Target: carrier domain-containing protein from Helicobacter (possibly one domain of it): MEKIYKKLQDILELDVINDKDLLEDFEDWDSLSIITLITFLDKEYGIVLYTNEIKSAKTVGDLVALIQKKR
Starting binder, a nanobody numbered straight along its chain: QVQLQESGGGLVQAGGSLRLSCAVSGIIFSDYLMYWYRQAPGKQRELVAIILRDGDAGYADSAKGRFTISRDNTKNTVYLQMDNLKPEDTAVYYCNAQRQGGEYWGQGTQVTVSS

Backbone model:
């Protein structure tokens, strides 16, 4: 899971993120960022996620839990 | 043998349009994420667009509003529709296919936009 947090930090250009952070509050949480995350998860873990699934997550923690559920 | 074969490049005047195609064989095309990259002389290769297996697409800022990526899984082909072309779009455009355990590149097609 540490790679997933690291990738989120890279995508969002943040030094620190917390599970309770709202994704919509991040300026860099846009459609390219979402698709970049989807392609990373596919390449690294073989996890297949779609844009609508990612958008259903409200917090960083919700997103990480969604990803773990697909592993 | 995996092949990614780009076509549709050429010389076009500024403001014009081109449609690039990338025909794919030797893989299960519907399993792959498809990308367009470009590389101008003396510059690093840069992402232009991504299309997911289900057709959702993402674009680099330089392409937004002007370029459209699409795929046809029945023809094993990914497309890049390029509208309102500018001289700065001049580059070799590369098709790329990716999934876990596999990445393949086309040989590229030249796009030249004259002012």
None of these designs has been made or tested; every structure and every effect on binding described here is a computed prediction.

### Design 1: R53, D54 and Y59

Q: The parent, meaning the best design so far, is the starting nanobody. What happens with R53->Y + D54->F + Y59->I, all in CDR2, the second binding loop?

A: The trio is predicted to destabilize the complex, so the parent stays. Two charges of opposite sign disappear and one aromatic ring becomes aliphatic. Neither design has a dependable predicted pose, so contacts cannot explain the loss.

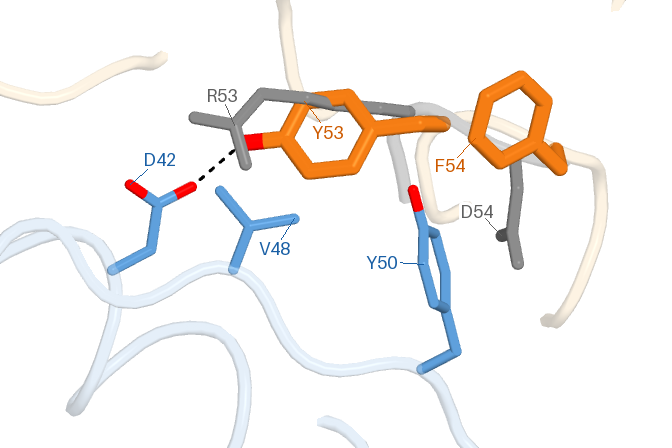
Close-up of R53->Y and D54->F with the target's D42, V48 and Y50; old side chains are gray, new ones orange and target residues blue. Dashes in these pictures mark polar contacts in a single prediction; some don't hold up in repeat predictions, and the text doesn't count them.

### Design 2: L52 and Q100

Q: What if L52->V trims a greasy side chain in CDR2 while Q100->K adds a positive charge in CDR3, the third loop?

A: Together they are predicted to leave stability about where it was, and the parent is kept. The binding mode is still unresolved, so two effects that cancel cannot be told from two that hardly matter.

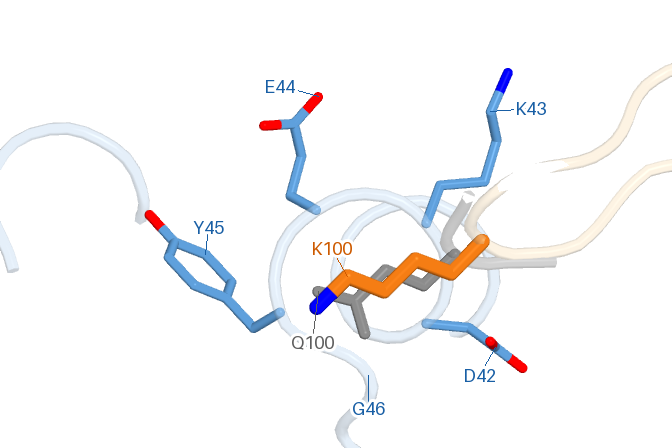
Close-up of Q100->K with the target's D42, K43, E44, Y45 and G46.

### Design 3: L33 and Q98

Q: Now L33->Y, in CDR1, the first loop, is joined by Q98->H in CDR3. Do two ring-bearing side chains help?

A: No: the pair is predicted to destabilize the complex, and the parent is unchanged. Tyrosine is bulkier and more polar than leucine, but without a trustworthy pose on either side, nothing shows which swap does the harm.

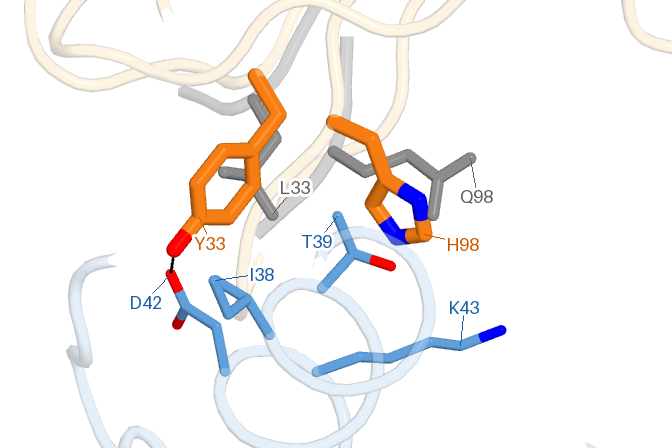
Close-up of L33->Y and Q98->H with the target's I38, T39, D42 and K43.

### Design 4: Y35, I50 and Q100

Q: One swap falls in each loop: Y35->D in CDR1, I50->L in CDR2 and Q100->L in CDR3. How does the set fare?

A: This design, too, is predicted to destabilize the complex and is dropped. Y35->D is the most drastic change, trading an aromatic ring for a small negative charge. Its share of the damage is unknown, since no contacts are reliably placed.

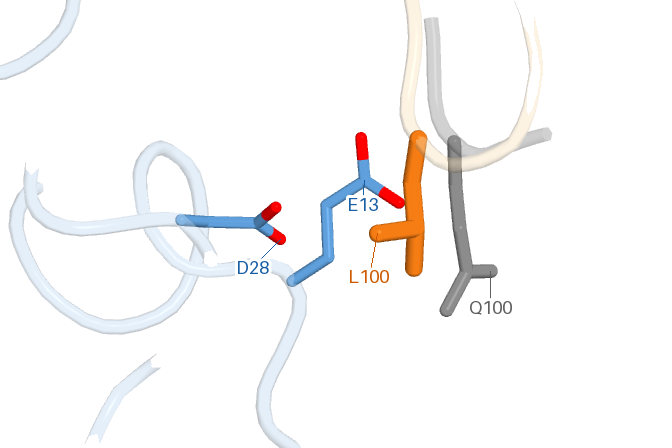
Close-up of Q100->L, with the old binder laid onto the new pose, and the target's E13 and D28.

### Design 5: R53, A57 and Q100

Q: What do R53->H + A57->V in CDR2 and Q100->F in CDR3 do to the same parent?

A: They are predicted to destabilize it, and it remains the parent. Histidine is a weaker base than arginine, while valine and phenylalanine add nonpolar bulk. The poses are too uncertain to say which of these matters.

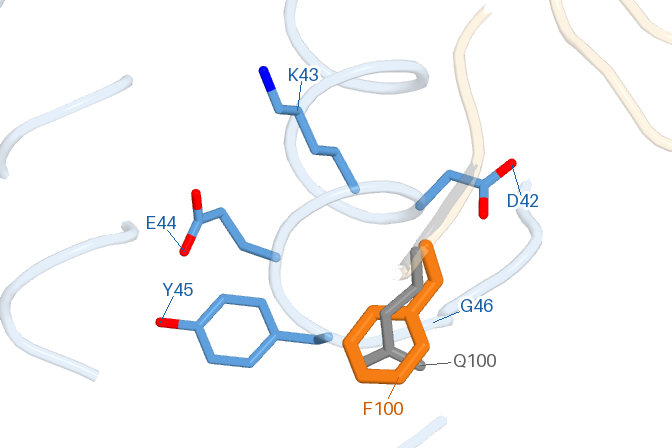
Close-up of Q100->F with the target's D42, K43, E44, Y45 and G46.

### Design 6: L52 and D54

Q: In CDR2, L52->K puts a charge where a greasy side chain was, and D54->G removes a side chain altogether. What follows?

A: The complex is predicted to be destabilized, and the parent holds its place. If L52 faces a nonpolar surface, lysine would suit it poorly, but that is only an inference while the interface cannot be seen.

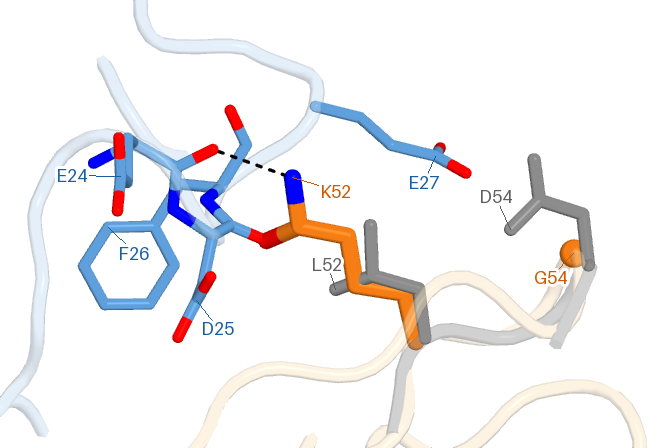
Close-up of L52->K and D54->G, with the old binder laid onto the new pose, and the target's E24, D25, F26 and E27.

### Design 7: L33 and E103

Q: Two conservative swaps come next: L33->I in CDR1, and E103->D in CDR3, which keeps the negative charge. Can such small changes register?

A: They can: the pair is predicted to stabilize the complex, and this design becomes the parent. Contacts are now visible. I33 rests against the target's T39 and D42, and D103 forms a salt bridge with its K43. Opposite charges explain that bridge, but E103 was acidic too, so the gain itself has no clear cause.

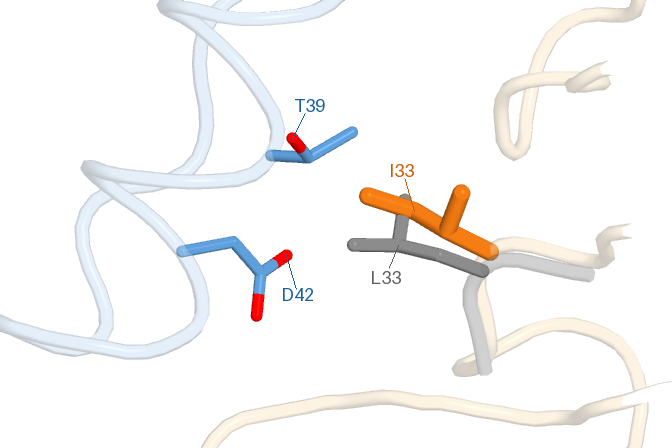
Close-up of L33->I with the target's T39 and D42.

### Design 8: R53 and G58

Q: Back in CDR2, R53->T gives up a positive charge and G58->F puts a large ring where there was no side chain. What is the result?

A: The pair is predicted to strongly destabilize the complex, so the parent stands. There, R53 forms a salt bridge with the target's D42, and G58 just grazes L32 and I35. Neither contact is reliably seen afterwards. Uncharged threonine cannot replace the salt bridge, which probably accounts for part of the loss.

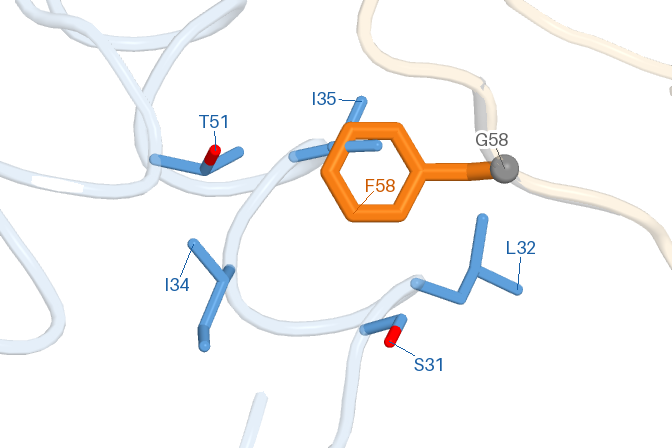
Close-up of G58->F, laid onto the earlier design's pose, with the target's S31, L32, I34, I35 and T51.

### Design 9: G58 and Q100

Q: Does G58->L fit in CDR2, when Q100->G strips a side chain from CDR3?

A: This design is predicted to destabilize the complex and is not carried forward. The parent's Q100 hydrogen-bonds to the target's D42 through its backbone and lies against K43 and G46, while G58 lightly touches L32 and I35. No contact is dependable in the new design. Glycine has no side chain to cover K43 and G46, a likely but unisolated cost.

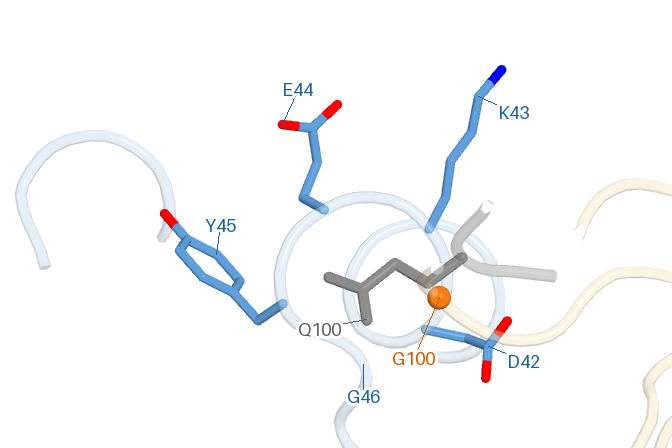
Close-up of Q100->G with the target's D42, K43, E44, Y45 and G46.

### Design 10: R53 and A57

Q: R53->K keeps the positive charge, and A57->L enlarges a small CDR2 side chain. Is keeping the charge enough?

A: Not in this pairing, which is predicted to destabilize the complex; the parent remains. R53's salt bridge with the target's D42 and A57's slight touch on I35 both drop out of confident view. Lysine could still pair with D42 in principle, so charge alone does not explain the result.

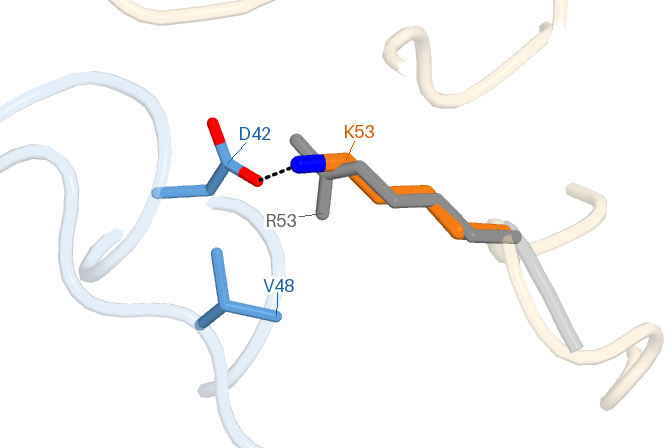
Close-up of R53->K with the target's D42 and V48.

### Design 11: I33 and R99

Q: I33->L restores the starting residue in CDR1, and R99->T removes a charge from CDR3. What does the pair do?

A: It is predicted to strongly destabilize the complex, leaving the parent in place. I33 had rested on the target's T39 and D42, with R99 only brushing D42; neither contact survives with confidence. Losing a positive charge near acidic D42 may contribute, though the reversal at 33 is mixed in.

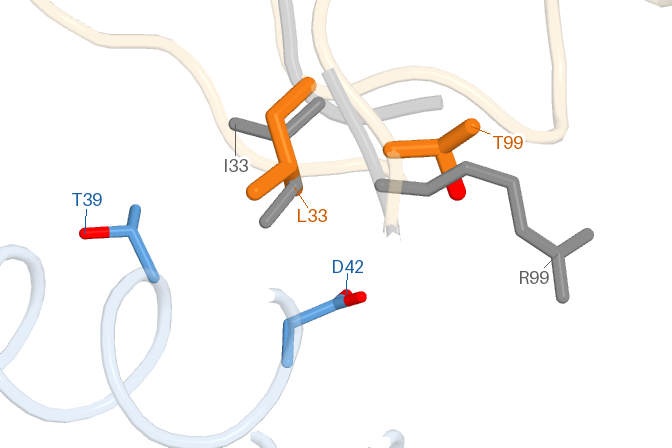
Close-up of I33->L and R99->T with the target's T39 and D42.

### Design 12: R53 and D54

Q: Could two aromatic neighbors in CDR2, R53->F + D54->W, grip the target better?

A: They are predicted to strongly destabilize the complex, and the parent is retained. R53 loses its salt bridge with the target's D42, and D54 its contact with Y50. Phenylalanine carries no charge to offer D42, which plausibly hurts, whatever tryptophan adds or costs.

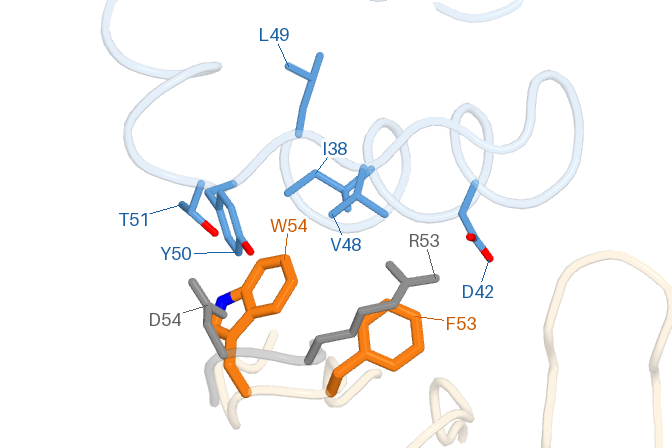
Close-up of D54->W and R53->F with the target's I38, D42, V48, L49, Y50 and T51.

### Design 13: I33, L52 and G58

Q: Three modest swaps come together: I33->V in CDR1, with L52->I and G58->A in CDR2. Do they add up to anything?

A: They are predicted to strongly stabilize the complex, and this design is the new parent. V33 keeps the target's T39 but loses D42, and I52 stays against I35 and I38, as L52 did. A58 now sits firmly on L32 and I35, which G58 only grazed, and R53 also reaches V48. Alanine's small nonpolar side chain suits that greasy spot, a plausible contributor rather than a proven one.

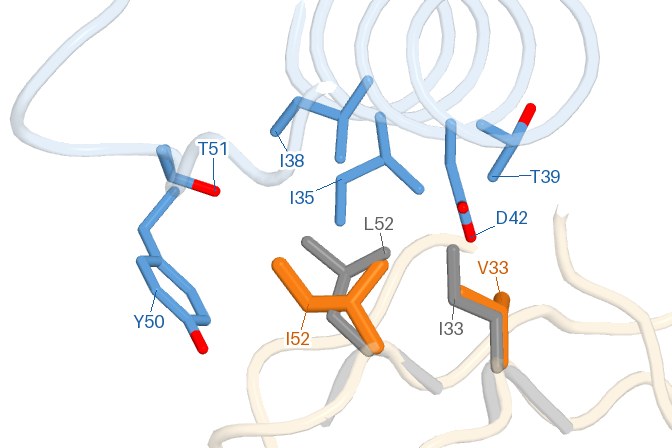
Close-up of L52->I and I33->V with the target's I35, I38, T39, D42, Y50 and T51.

### Design 14: I50, D54 and R99

Q: What if I50->V + D54->G shrink two CDR2 side chains, and R99->D reverses a charge in CDR3?

A: The complex is predicted to be strongly destabilized, so the parent stays. V50 still meets the target's I35, but G54 scarcely reaches Y50, and residue 99 keeps only a faint touch on K43, losing D42. D56 gains T51. Elsewhere, Q100 loses its backbone hydrogen bond to D42 and its contact with G46, and D103 its salt bridge with K43. Placing an acid near D42 may be part of the trouble.

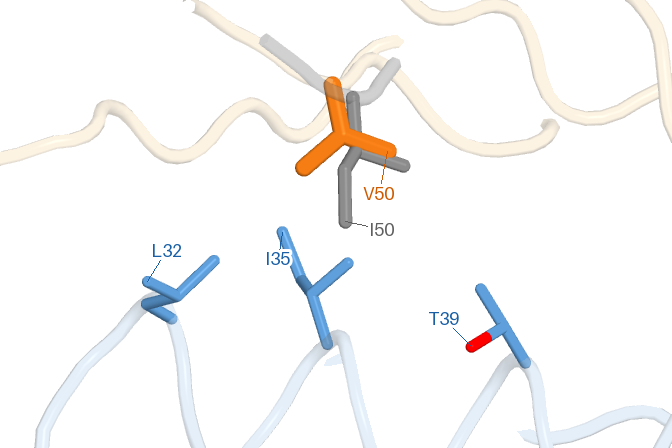
Close-up of I50->V with the target's L32, I35 and T39.

### Design 15: I52 and D54

Q: I52->L returns CDR2 to its starting residue there, and D54->N removes a negative charge at similar size. Which way does this go?

A: The pair is predicted to stabilize the complex, and it becomes the parent. L52 holds the target's I35 and I38 and adds Y50, which N54 still touches. Unswapped D56 now lies against T51, its side chain hydrogen-bonding to T51's backbone, while V33 lets go of T39. The extra nonpolar contact from L52 may help, but the swaps are not separated.

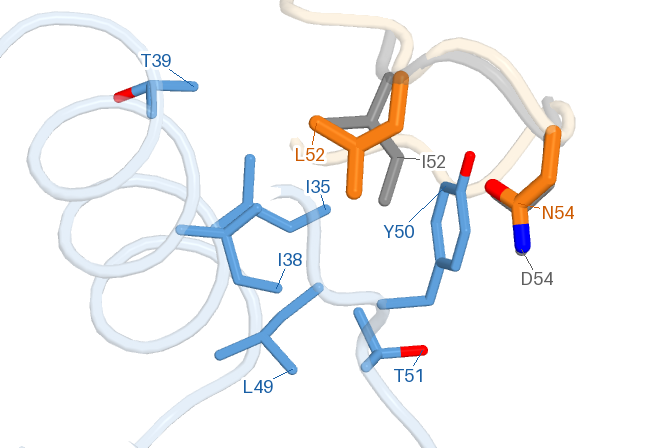
Close-up of I52->L and D54->N with the target's I35, I38, T39, L49, Y50 and T51.

### Design 16: L52 and D56

Q: Can CDR2 accept a small polar residue through L52->S and a reversed charge through D56->R?

A: Both at once are predicted to strongly destabilize the complex, and the parent is kept. L52 had covered the target's I35, I38 and Y50, and D56 had hydrogen-bonded to T51; none of this is confidently retained. Serine is too small and polar to replace leucine on that greasy patch, a likely share of the loss.

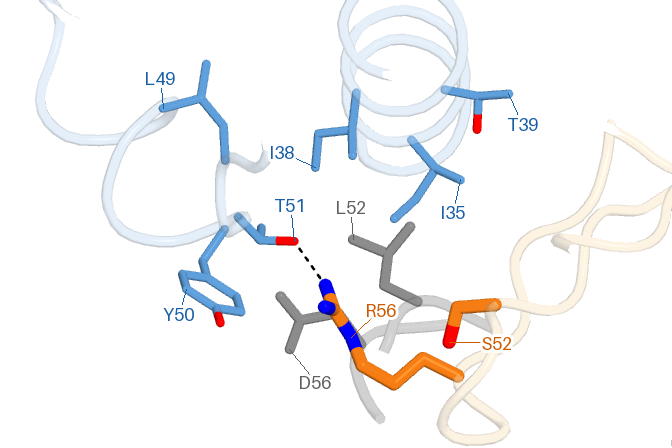
Close-up of D56->R and L52->S with the target's I35, I38, T39, L49, Y50 and T51.

### Design 17: R53 and N54

Q: R53->N drops a charge, and N54->I swaps a polar side chain for a greasy one. Does CDR2 still hold?

A: This design is predicted to strongly destabilize the complex, and the parent survives. I54 still meets the target's Y50, but N53 keeps no lasting contact, where R53 had bridged to D42 and touched V48 and Y50. V33 regains T39, yet L52 loses Y50, Q98 loses K43, and Q100 loses its backbone bond to D42. Neutral asparagine cannot form a salt bridge, the likeliest single reason.

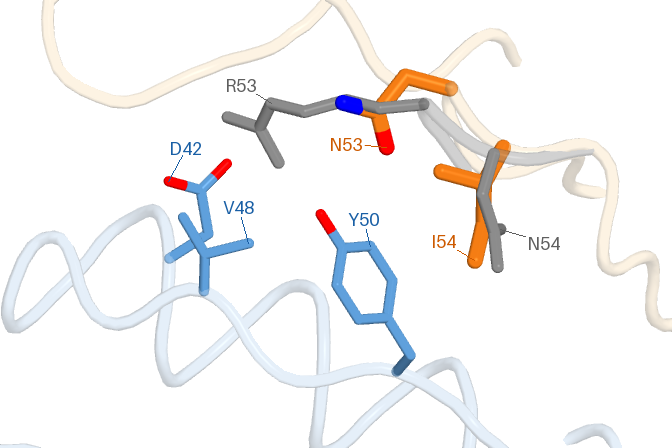
Close-up of R53->N and N54->I with the target's D42, V48 and Y50.

### Design 18: N54, A58 and Q98

Q: N54->D restores an earlier residue, A58->L enlarges another CDR2 position, and Q98->E brings an acid to CDR3. What is the net effect?

A: The three are predicted to strongly destabilize the complex, so the parent does not change. N54's contact with the target's Y50, A58's with L32 and I35, and Q98's hydrogen bond to K43 all become unreliable. An acid should not repel K43, so crowding by leucine at 58 is the more plausible problem.

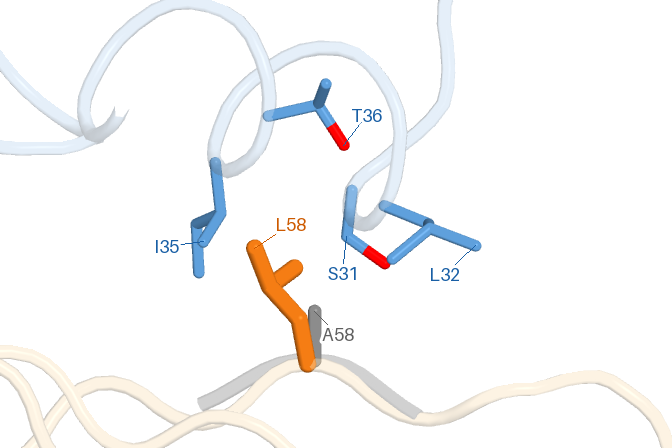
Close-up of A58->L, laid onto the earlier design's pose, with the target's S31, L32, I35 and T36.

### Design 19: R53, N54 and D56

Q: Finally, R53->K + N54->M + D56->Y rework three CDR2 positions. Does the loop tolerate it?

A: No; the set is predicted to strongly destabilize the complex, and the parent is final. R53's salt bridge with the target's D42, N54's contact with Y50 and D56's hydrogen bonds to T51 are no longer dependable. Tyrosine is much larger than aspartate and lacks its charge, which may upset the fit at T51.

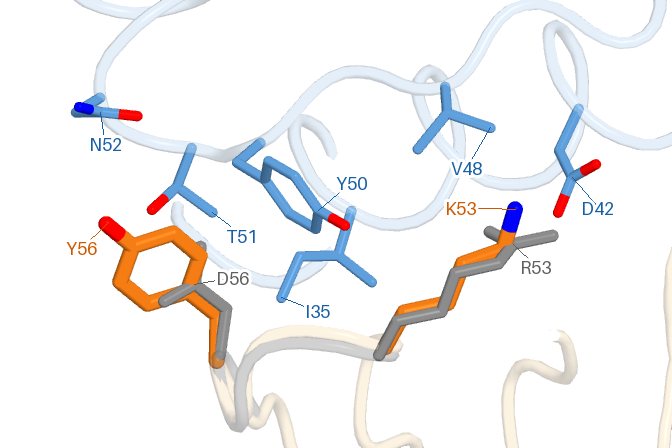
Close-up of R53->K and D56->Y, laid onto the earlier design's pose, with the target's I35, D42, V48, Y50, T51 and N52.

The overall best is the design from I52->L + D54->N. It differs from the start by L33->V, D54->N, G58->A and E103->D, and is predicted to be far more stable in complex: QVQLQESGGGLVQAGGSLRLSCAVSGIIFSDYVMYWYRQAPGKQRELVAIILRNGDAAYADSAKGRFTISRDNTKNTVYLQMDNLKPEDTAVYYCNAQRQGGDYWGQGTQVTVSS

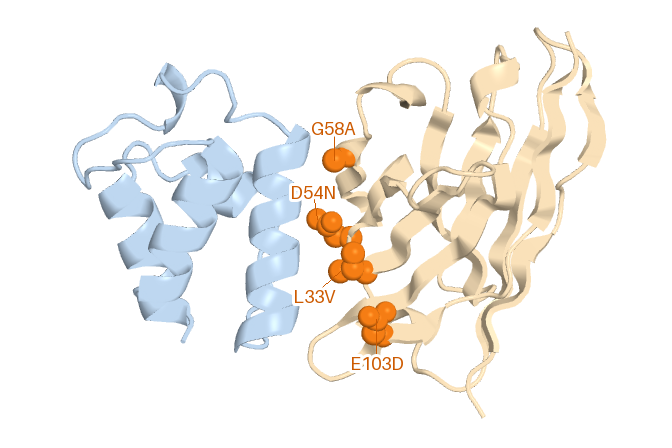
The whole final complex, with the target pale blue, the binder pale orange and the side chains that differ from the start as orange spheres.

### What this target wants from a binder

The predictions favor a CDR2-centered interface with CDR3 in support. Position 53 wants arginine, facing D42: every replacement tried there, even lysine, belongs to a losing design, though always beside other swaps. Position 52 wants a greasy side chain for I35 and I38. Leucine and isoleucine both appear in winning designs, while lysine and serine appear only in losing ones.

Position 58 favors something small, with alanine against L32 and I35; leucine and phenylalanine never succeed. At 56, aspartate suits T51, and arginine and tyrosine both come with large losses. Asparagine at 54 works against Y50, but aspartate also served in earlier parents, so its advantage is unproven. Isoleucine at 50, on I35, has no successful substitute.

In CDR3, glutamines at 98 and 100 serve K43, and the backbone at 100 serves D42. Replacing 98 has not paid off, and at 100 only lysine came out neutral, before the pose was clear. In CDR1, valine at 33 is acceptable, though its contact with T39 comes and goes.

The patterns to avoid are losing the positive charge facing D42, putting polar groups on the I35 and I38 patch, and crowding position 58. Because swaps were always combined, these are leanings, not isolated effects.